Side-chain chemistry of a minibinder for a bacterial ATP-binding protein

The site on this bacterial ATP-binding protein combines two kinds of surface. One is rich in aromatic side chains, with charged groups close by. The other is lined with glycine, serine, acidic residues and exposed backbone. The chemical problem is to cover both with one small protein, while compensating each buried polar group for the water it gives up.

Target sequence: MGKVFCSWSGGKDSTLALYYGLKKFTTIDYLFTMLSEDKIHSRAHGLPKHILEQQAKSLGLPLITKSSSWENYEKNFLKFLEEYAYSGIGIFGDIDLQAHLDWVKNVCSKKNVKVFEPLWQRKRKDIVKEFLLLGFKAKIISIKKELKNFLGRDLSLDLIEEFEKMGIDVCGENGEYHTFVYDGPIFKFPIKFKVKSTIEKSGKFILEIV

Starting binder, 65 residues: NVVLPEEEFEAIGEAGYDLYPNSFEASAAFVARKFRERGVDVESEAIKKKIKKLYFQFLIKNMDN

Here is the predicted structure of the unmutated complex.
């Protein structure tokens, strides 16, 4: 019997995917996050490791990390699968972009890992509405520079309506924004954090949290 | 052979991914054209490898929401 893990970004999609994973499987063994080469920030979104560890503690699940450059990302993900999840199950939060699903399935199949994608082909607006109505709390921590006035705001139904009126993808699936989830069902306690600064990088504004 | 700043390579790579997230071939063709317009030798294996790395960098980054 193989292990079950959830790919963990600390954001809304992986959180909702985990929520469904907890309903589907008797046990989820790990959360997994790839860190950057500095070993203290997530590769994709720059979240501090200690924040991800607090999320994992509140969720009651062990956090496994590996560190990688972008060049070696797939190689190091395969090492994680071999070591921790061989012939197991991976939970991912992909919604409707076929290239994401294809990459996940291709890489996981190399280690006989089955893929569970509970959000796949659901409508983007329905996903974000369900996330909020379930009671999850999430803060926008990265956003495209032209939308900088929304940085640091919590997601809400009113904000989602505002995005829709502006023609912005309400789920941020086109890279518009990324979130940090700090409370909700399945969290034993809210995550404590402080805003340290705002960083501008590569056409985005990023909220540095500690 | 023209060498661009890394941030310019990344900006063009991101633009190609954003236009064609579901097709490496289409994204790579867009990026190669933009690199060529800027004098980059897109036939070199180093640049072909760079284009592929940029696509998968932004694919992976955008999966992790």
């Amino acid at each position: 019997m193989g292990k079950v893990f959830c790919s963990w970004s600390g954001g809304k999609d992986s959180t909702l995917a985990l929520y469904y994973g907890l309903k589907k499987f008797t046990t989820i063994d790990y959360l997994f996050t790839m860190l950057s080469e500095d070993k203290i920030h997530s590769r994709a979104h720059g979240l501090p490791k200690h924040i991800l560890e607090q999320q994992a503690k509140s969720l009651g699940l062990p956090l496994i990390t590996k560190s990688s450059s972008w060049e070696n990302y797939e190689k190091n993900f395969l090492k994680f699968l071999e070591e921790y999840a061989y012939s197991g199950i991976g939970i991912f939060g992909d919604i409707d972009l076929q290239a994401h699903l294809d990459w996940v399935k291709n890489v996981c199949s190399k280690k006989n890992v089955k893929v569970f994608e509970p959000l796949w082909q659901r409508k983007r607006k329905d996903i974000v509405k369900e996330f909020l109505l379930l009671g999850f709390k999430a803060k926008i921590i990265s956003i495209k520079k032209e939308l900088k006035n929304f940085l640091g705001r919590d997601l809400s139904l009113d904000l989602i309506e505002e995005f829709e009126k502006m023609g912005i993808d309400v789920c941020g699936e086109n890279g518009e924004y990324h979130t940090f989830v700090y409370d909700g069902p399945i969290f034993k306690f809210p995550i404590k954090f402080k805003v340290k600064s705002t960083i501008e990088k590569s056409g985005k504004f990023i909220l540095e949290i500690v | 052979n023209v060498v661009l700043p890394e941030e310019e390579f990344e900006a063009i790579g991101e633009a190609g991914y954003d236009l064609y997230p579901n097709s490496f071939e289409a994204s790579a063709a867009f990026v190669a054209r933009k690199f060529r317009e800027r004098g980059v030798d897109v036939e070199s294996e180093a640049i072909k490898k760079k284009i592929k790395k940029l696509y998968f960098q932004f694919l992976i980054k955008n999966m992790d929401n």

Every structure and effect described here is computed by a predictive model rather than measured. All mutations are in the binder.

1. Carrying N22L and D64H, the binder is predicted to interact more weakly with the target than the starting design does. Originally, binder loop residue N22 rests against target L97 and Q98 and hydrogen-bonds to the backbone of Q98 and A99. In the binder's tail, the D64 backbone bonds to target H45. Leucine cannot form side-chain hydrogen bonds, but the mutant has no reliable modelled placement, and neither mutation can be blamed alone.

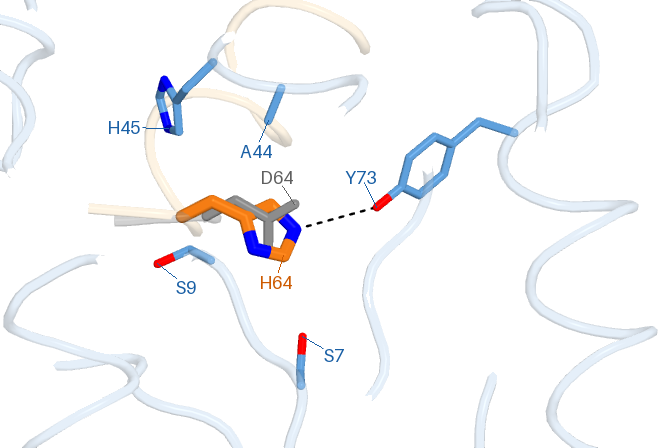
Binder D64H, with the old side chain in gray, the new one in orange, and target S7, S9, A44, H45 and Y73 in blue. Throughout, dashed lines are the polar contacts of just the one model drawn; the text counts only contacts that most of the models share.

2. Applied to the starting binder, Q57F is predicted to be detrimental to binding. Q57, in binder helix 3, lies against target W70. An aromatic ring might seem a natural partner for tryptophan, but the model cannot dock this variant with confidence, so the contacts leave the loss unexplained.

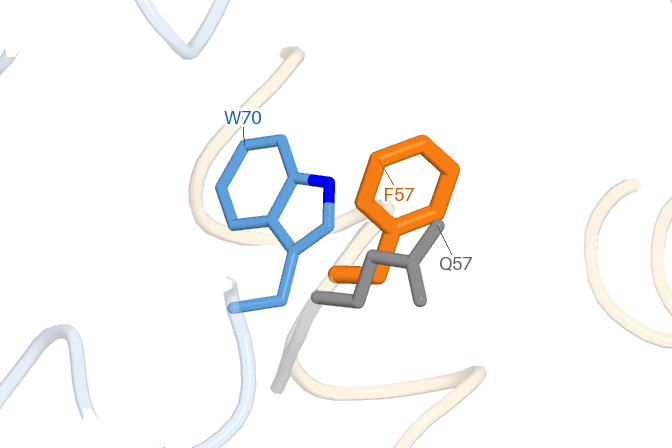
Binder Q57F beside target W70.

3. N22T and N65Y, when placed in the starting design, shift predicted binding very unfavorably. They replace both the binder amide that bonds to target Q98 and A99 and the terminal residue, whose backbone pairs with that of target K12. The new complex is too uncertain to read, and either mutation could be responsible. The start remains the best design so far.

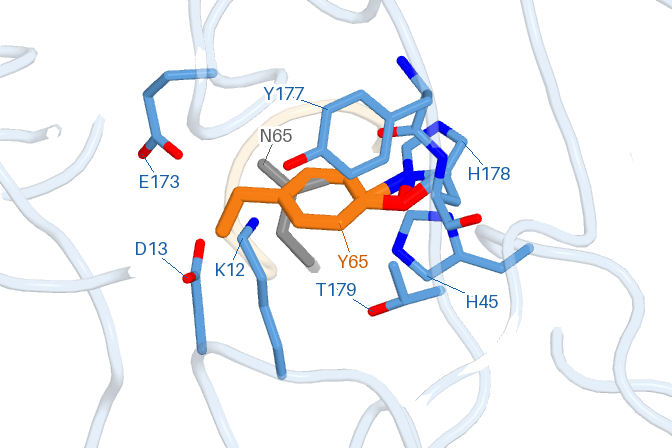
Binder N65Y among target K12, D13, H45, E173, Y177, H178 and T179.

4. With K61M, the binder forms a stronger predicted interaction than the starting design. In helix 3, binder K61 lies on target W70 and hydrogen-bonds to the backbone of A44. Methionine trades that bond for packing against A44, keeping the W70 contact and a backbone bond to target H45. An uncharged chain probably suits these nonpolar neighbors better. Elsewhere, binder F56 gains contact with target Y73, while binder E10 and the L59 backbone gain hydrogen bonds to target S202 and H100, respectively. K61M is carried forward.

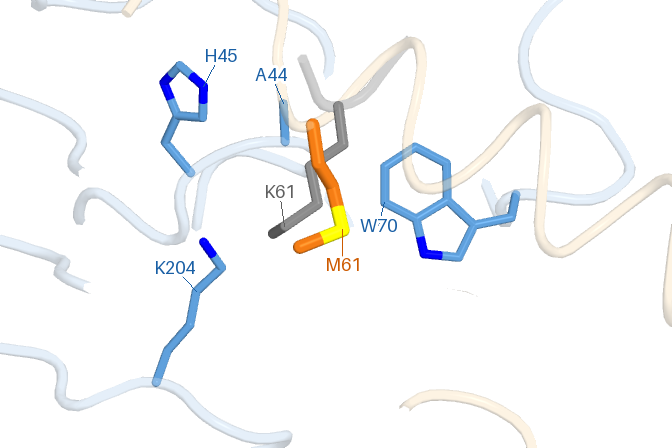
Binder K61M with target A44, H45, W70 and K204.

5. Added to the best design so far, R33A and D64E are predicted to benefit binding. Binder position 33, in helix 2, makes no lasting target contact in either form. In the K61M background, binder D64 touches target S14 and bonds to S9 and G93, but sits near the like charge of target D94. E64 keeps both bonds, packs against target S7 and G93, and hydrogen-bonds to S7. The extra methylene may carry the carboxylate to better partners and ease repulsion, although R33A could also contribute. Both mutations are kept.

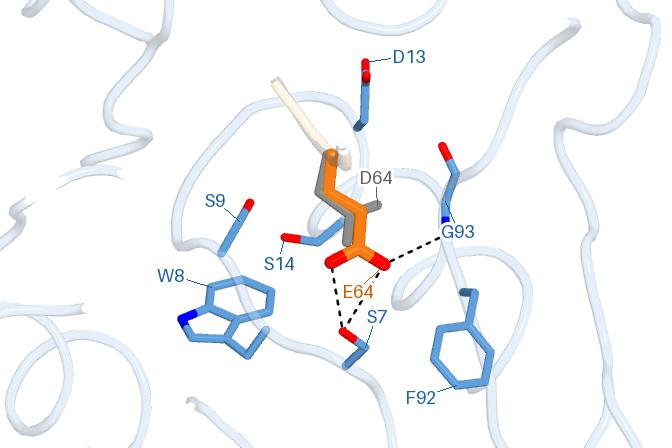
Binder D64E with target S7, W8, S9, D13, S14, F92 and G93.

6. E64F, introduced into the best design so far, shifts modelled binding unfavorably. The phenylalanine leans on target Y73 and bonds through its backbone to H45, giving up the glutamate's links to target S7, S9 and G93. Binder M61 and M63 lose their own bonds to H45. New contacts from binder M63 and N65 apparently cannot repay the disruption of this polar network.

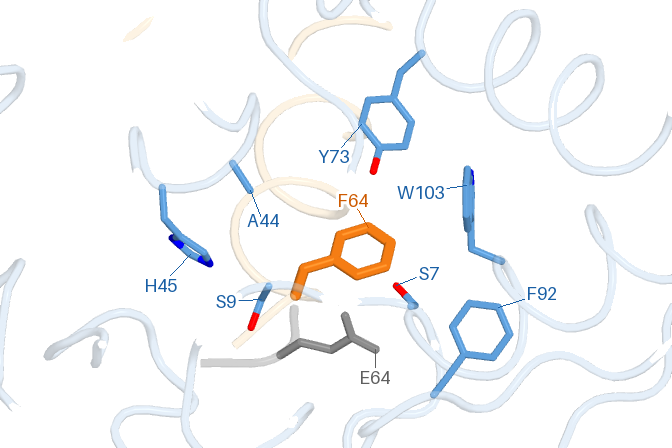
Binder E64F with target S7, S9, A44, H45, Y73, F92 and W103.

7. Carrying K53L, the binder is expected to hold the target more strongly than the best design so far. Binder K53, in helix 3, lies across target W70 and E71 and forms a salt bridge with E71. Leucine retains the packing on both, and binder K49 takes up the salt bridge. This division of labor plausibly explains the gain, with a hydrophobic side chain covering the tryptophan while a lysine one turn away pairs with the charge. K53L is carried forward.

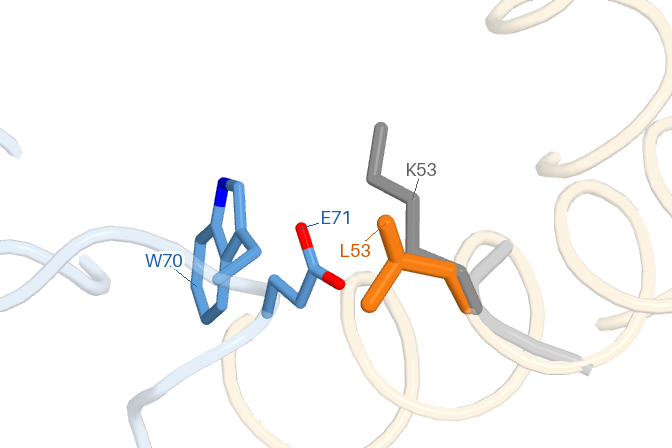
Binder K53L beside target W70 and E71.

8. Applied to this binder, N22D and L59M are predicted to be neutral for binding. Aspartate, nearly identical to asparagine in shape, preserves the loop's contacts with target L97, Q98 and A99, including the backbone bonds. In helix 3, binder M59 touches target A99 and H100 as leucine does, and also reaches W103. Binder P21 settles against target L97. The added contacts bring no net advantage, so the pair is not kept.

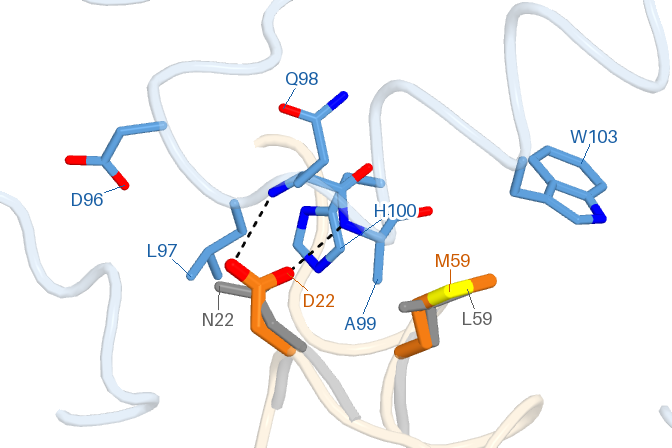
Binder N22D and L59M with target D96, L97, Q98, A99, H100 and W103.

9. L53S, when placed in the best design so far, moves predicted binding in an unfavorable direction. Where leucine fits against target W70 and E71, serine only grazes them. It is probably too short and polar to cover the tryptophan ring.

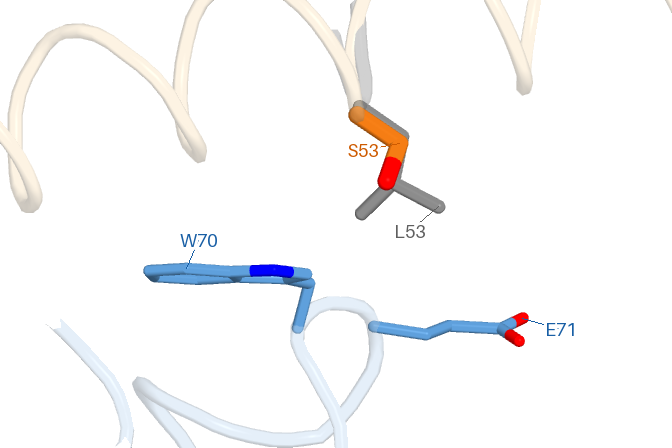
Binder L53S beside target W70 and E71.

10. With N22I, the binder's computed interaction is far weaker than that of the best design so far. Isoleucine makes only glancing contact with target L97 and A99, and the hydrogen bonds to the backbone of Q98 and A99 disappear. This single mutation isolates the importance of binder position 22. Despite the neighboring target leucine, the spot appears to need a polar group that fits the exposed backbone.

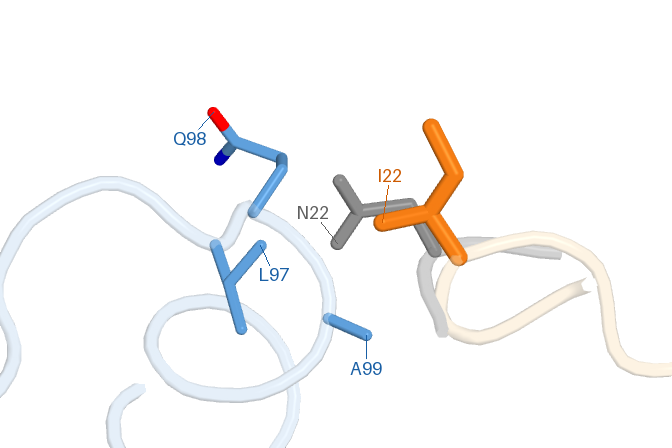
Binder N22I with target L97, Q98 and A99.

11. Made together, L59F and N65S are predicted to harm binding. In the best design so far, binder N65 hydrogen-bonds to target K12, D13, G172, E173, H178 and T179, whereas serine merely brushes this region. Binder F59 keeps target A99 and H100 and adds W103, and binder N62 and M63 also gain contacts. However, binder L53 loses target W70, and binder E64 loses its bond to target S7. A loosened tail may explain the decline, but either mutation could cause it.

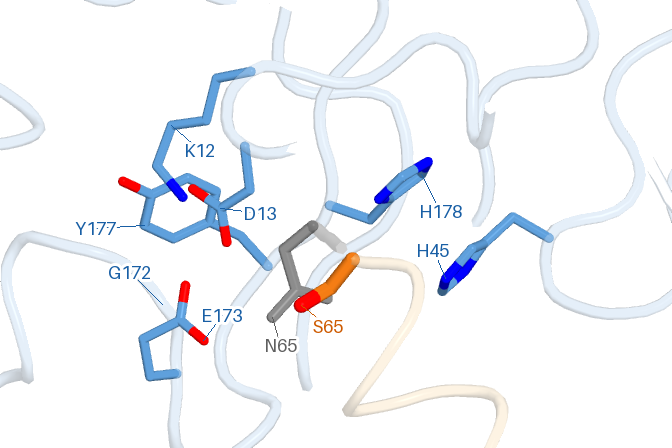
Binder N65S among target K12, D13, H45, G172, E173, Y177 and H178.

12. N65T, placed in the best design so far, leaves predicted binding about where it is. Threonine still rests on target H178 and bonds through its backbone to D13 and T179. Its hydroxyl finds partners in target K12, D13, E173 and the backbone of C171. One polar network seems to substitute for another, and N65 is retained.

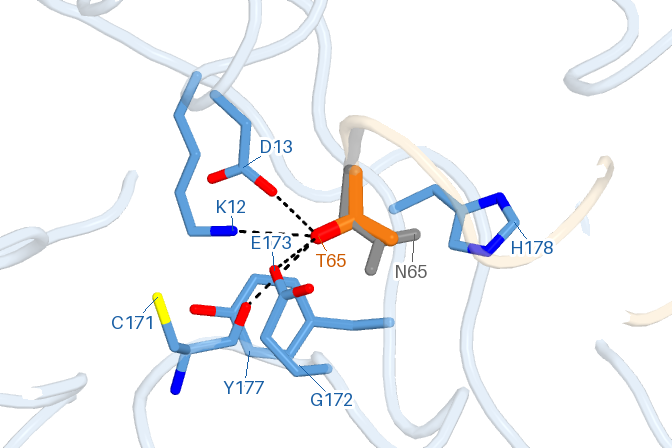
Binder N65T among target K12, D13, C171, G172, E173, Y177 and H178.

13. Carrying L53Y, the binder has a weaker modelled interaction than the best design so far. Tyrosine stays against target E71 but loses leucine's packing on W70, and the salt bridge from binder K49 to E71 breaks. The larger, flatter side chain probably fits this space poorly and disturbs the adjacent charge pair.

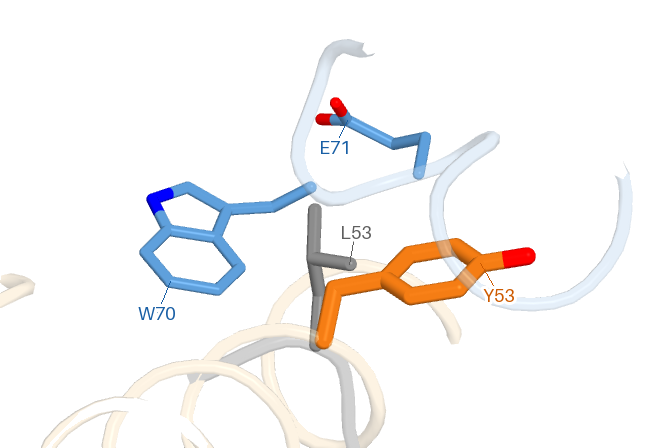
Binder L53Y beside target W70 and E71.

14. Applied to the best design so far, N65K is predicted to have little effect on binding. Lysine preserves the terminal backbone's bonds to target K12, D13 and T179, along with the G172 bond and packing on H178. Bonds from binder E10 to target S202 and from binder M61 to target H45 drop out without evident net cost. Tolerance of such a different side chain suggests that the backbone does much of the work here. The mutation is not kept.

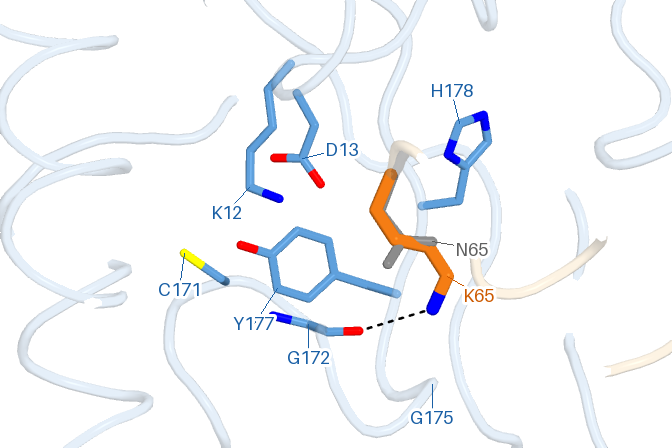
Binder N65K among target K12, D13, C171, G172, G175, Y177 and H178.

15. E14P and N22E, when placed in the best design so far, shift computed binding sharply for the worse. Proline removes the salt bridge between binder E14 and target K204, and may distort helix 1. Binder E22 retains target L97 and a bond to the Q98 backbone, but loses the A99 bond and the packing on Q98. Glutamate may be too long for this spot, though its effect cannot be separated from the proline's.

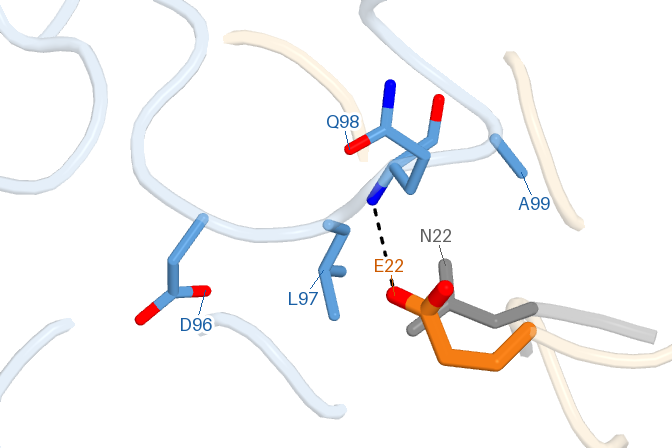
Binder N22E with target D96, L97, Q98 and A99.

16. With P21I, the binder is predicted to engage the target more weakly than the best design so far. Binder loop residue P21 only skims target L97 and A99. Isoleucine makes fuller contact with L97, yet the salt bridge from binder K49 to target E71 is lost. The local contacts do not explain the decline; proline's rigidity may help position neighboring N22.

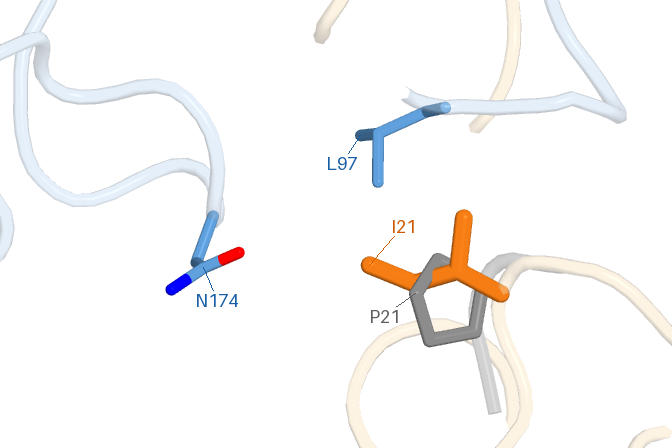
Binder P21I beside target L97 and N174.

17. Applied together to the best design so far, N22T and L53F are predicted to be highly detrimental to binding. Binder T22 scarcely reaches target L97, Q98 and A99 and loses the backbone bonds. Binder F53, like tyrosine before it, keeps target E71 but loses W70, which binder F56 now touches. The links from binder K49 to target E71 and from binder E10 to target S202 also vanish. Both mutations plausibly contribute, in unknown proportions.

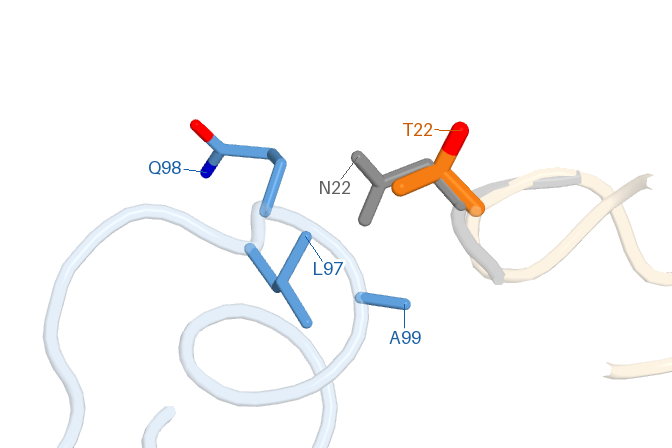
Binder N22T with target L97, Q98 and A99.

The best design overall is design 7, which carries R33A, K53L, K61M and D64E. Its predicted binding is far better than that of the start, and its interface is modelled with confidence.

Final sequence: NVVLPEEEFEAIGEAGYDLYPNSFEASAAFVAAKFRERGVDVESEAIKKKIKLLYFQFLIMNMEN

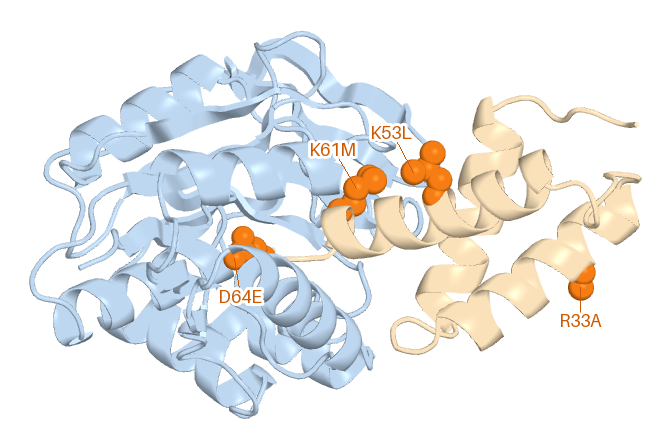
The final complex, with the target in pale blue, the binder in pale orange, and the side chains that differ from the start as orange spheres.

On the target's aromatic surface, the predictions favor aliphatic side chains around W70, specifically leucine at binder position 53 and methionine at 61, with binder K49 left to pair with target E71. Binder F56, Q57, L59 and I60 complete the helical face over target W70, Y73, H100 and W103. Serine or tyrosine at binder position 53 and phenylalanine at 57 are disfavored, so neither shrinking a side chain nor adding a ring is a safe move here.

Against exposed target backbone, the predictions favor polar groups of the proper reach. Binder position 22 is best left as asparagine, with proline before it. Aspartate is tolerated there alongside L59M, whereas isoleucine is very costly, and designs containing leucine, threonine or glutamate also fall behind, each with a second mutation. At binder position 64, the preferred design has glutamate, introduced with R33A, bonding to target S7, S14 and G93; phenylalanine is one to avoid. Binder position 65 accepts asparagine, threonine or lysine, all of which keep its backbone bonded to target D13 and T179. On helix 1, binder E10, E14, Y17 and D18 meet target S202, K204, H100 and K144, respectively, though none is tested alone. Overall, the predictions favor close nonpolar packing that leaves these polar links intact, and disfavor extra bulk gained at their expense.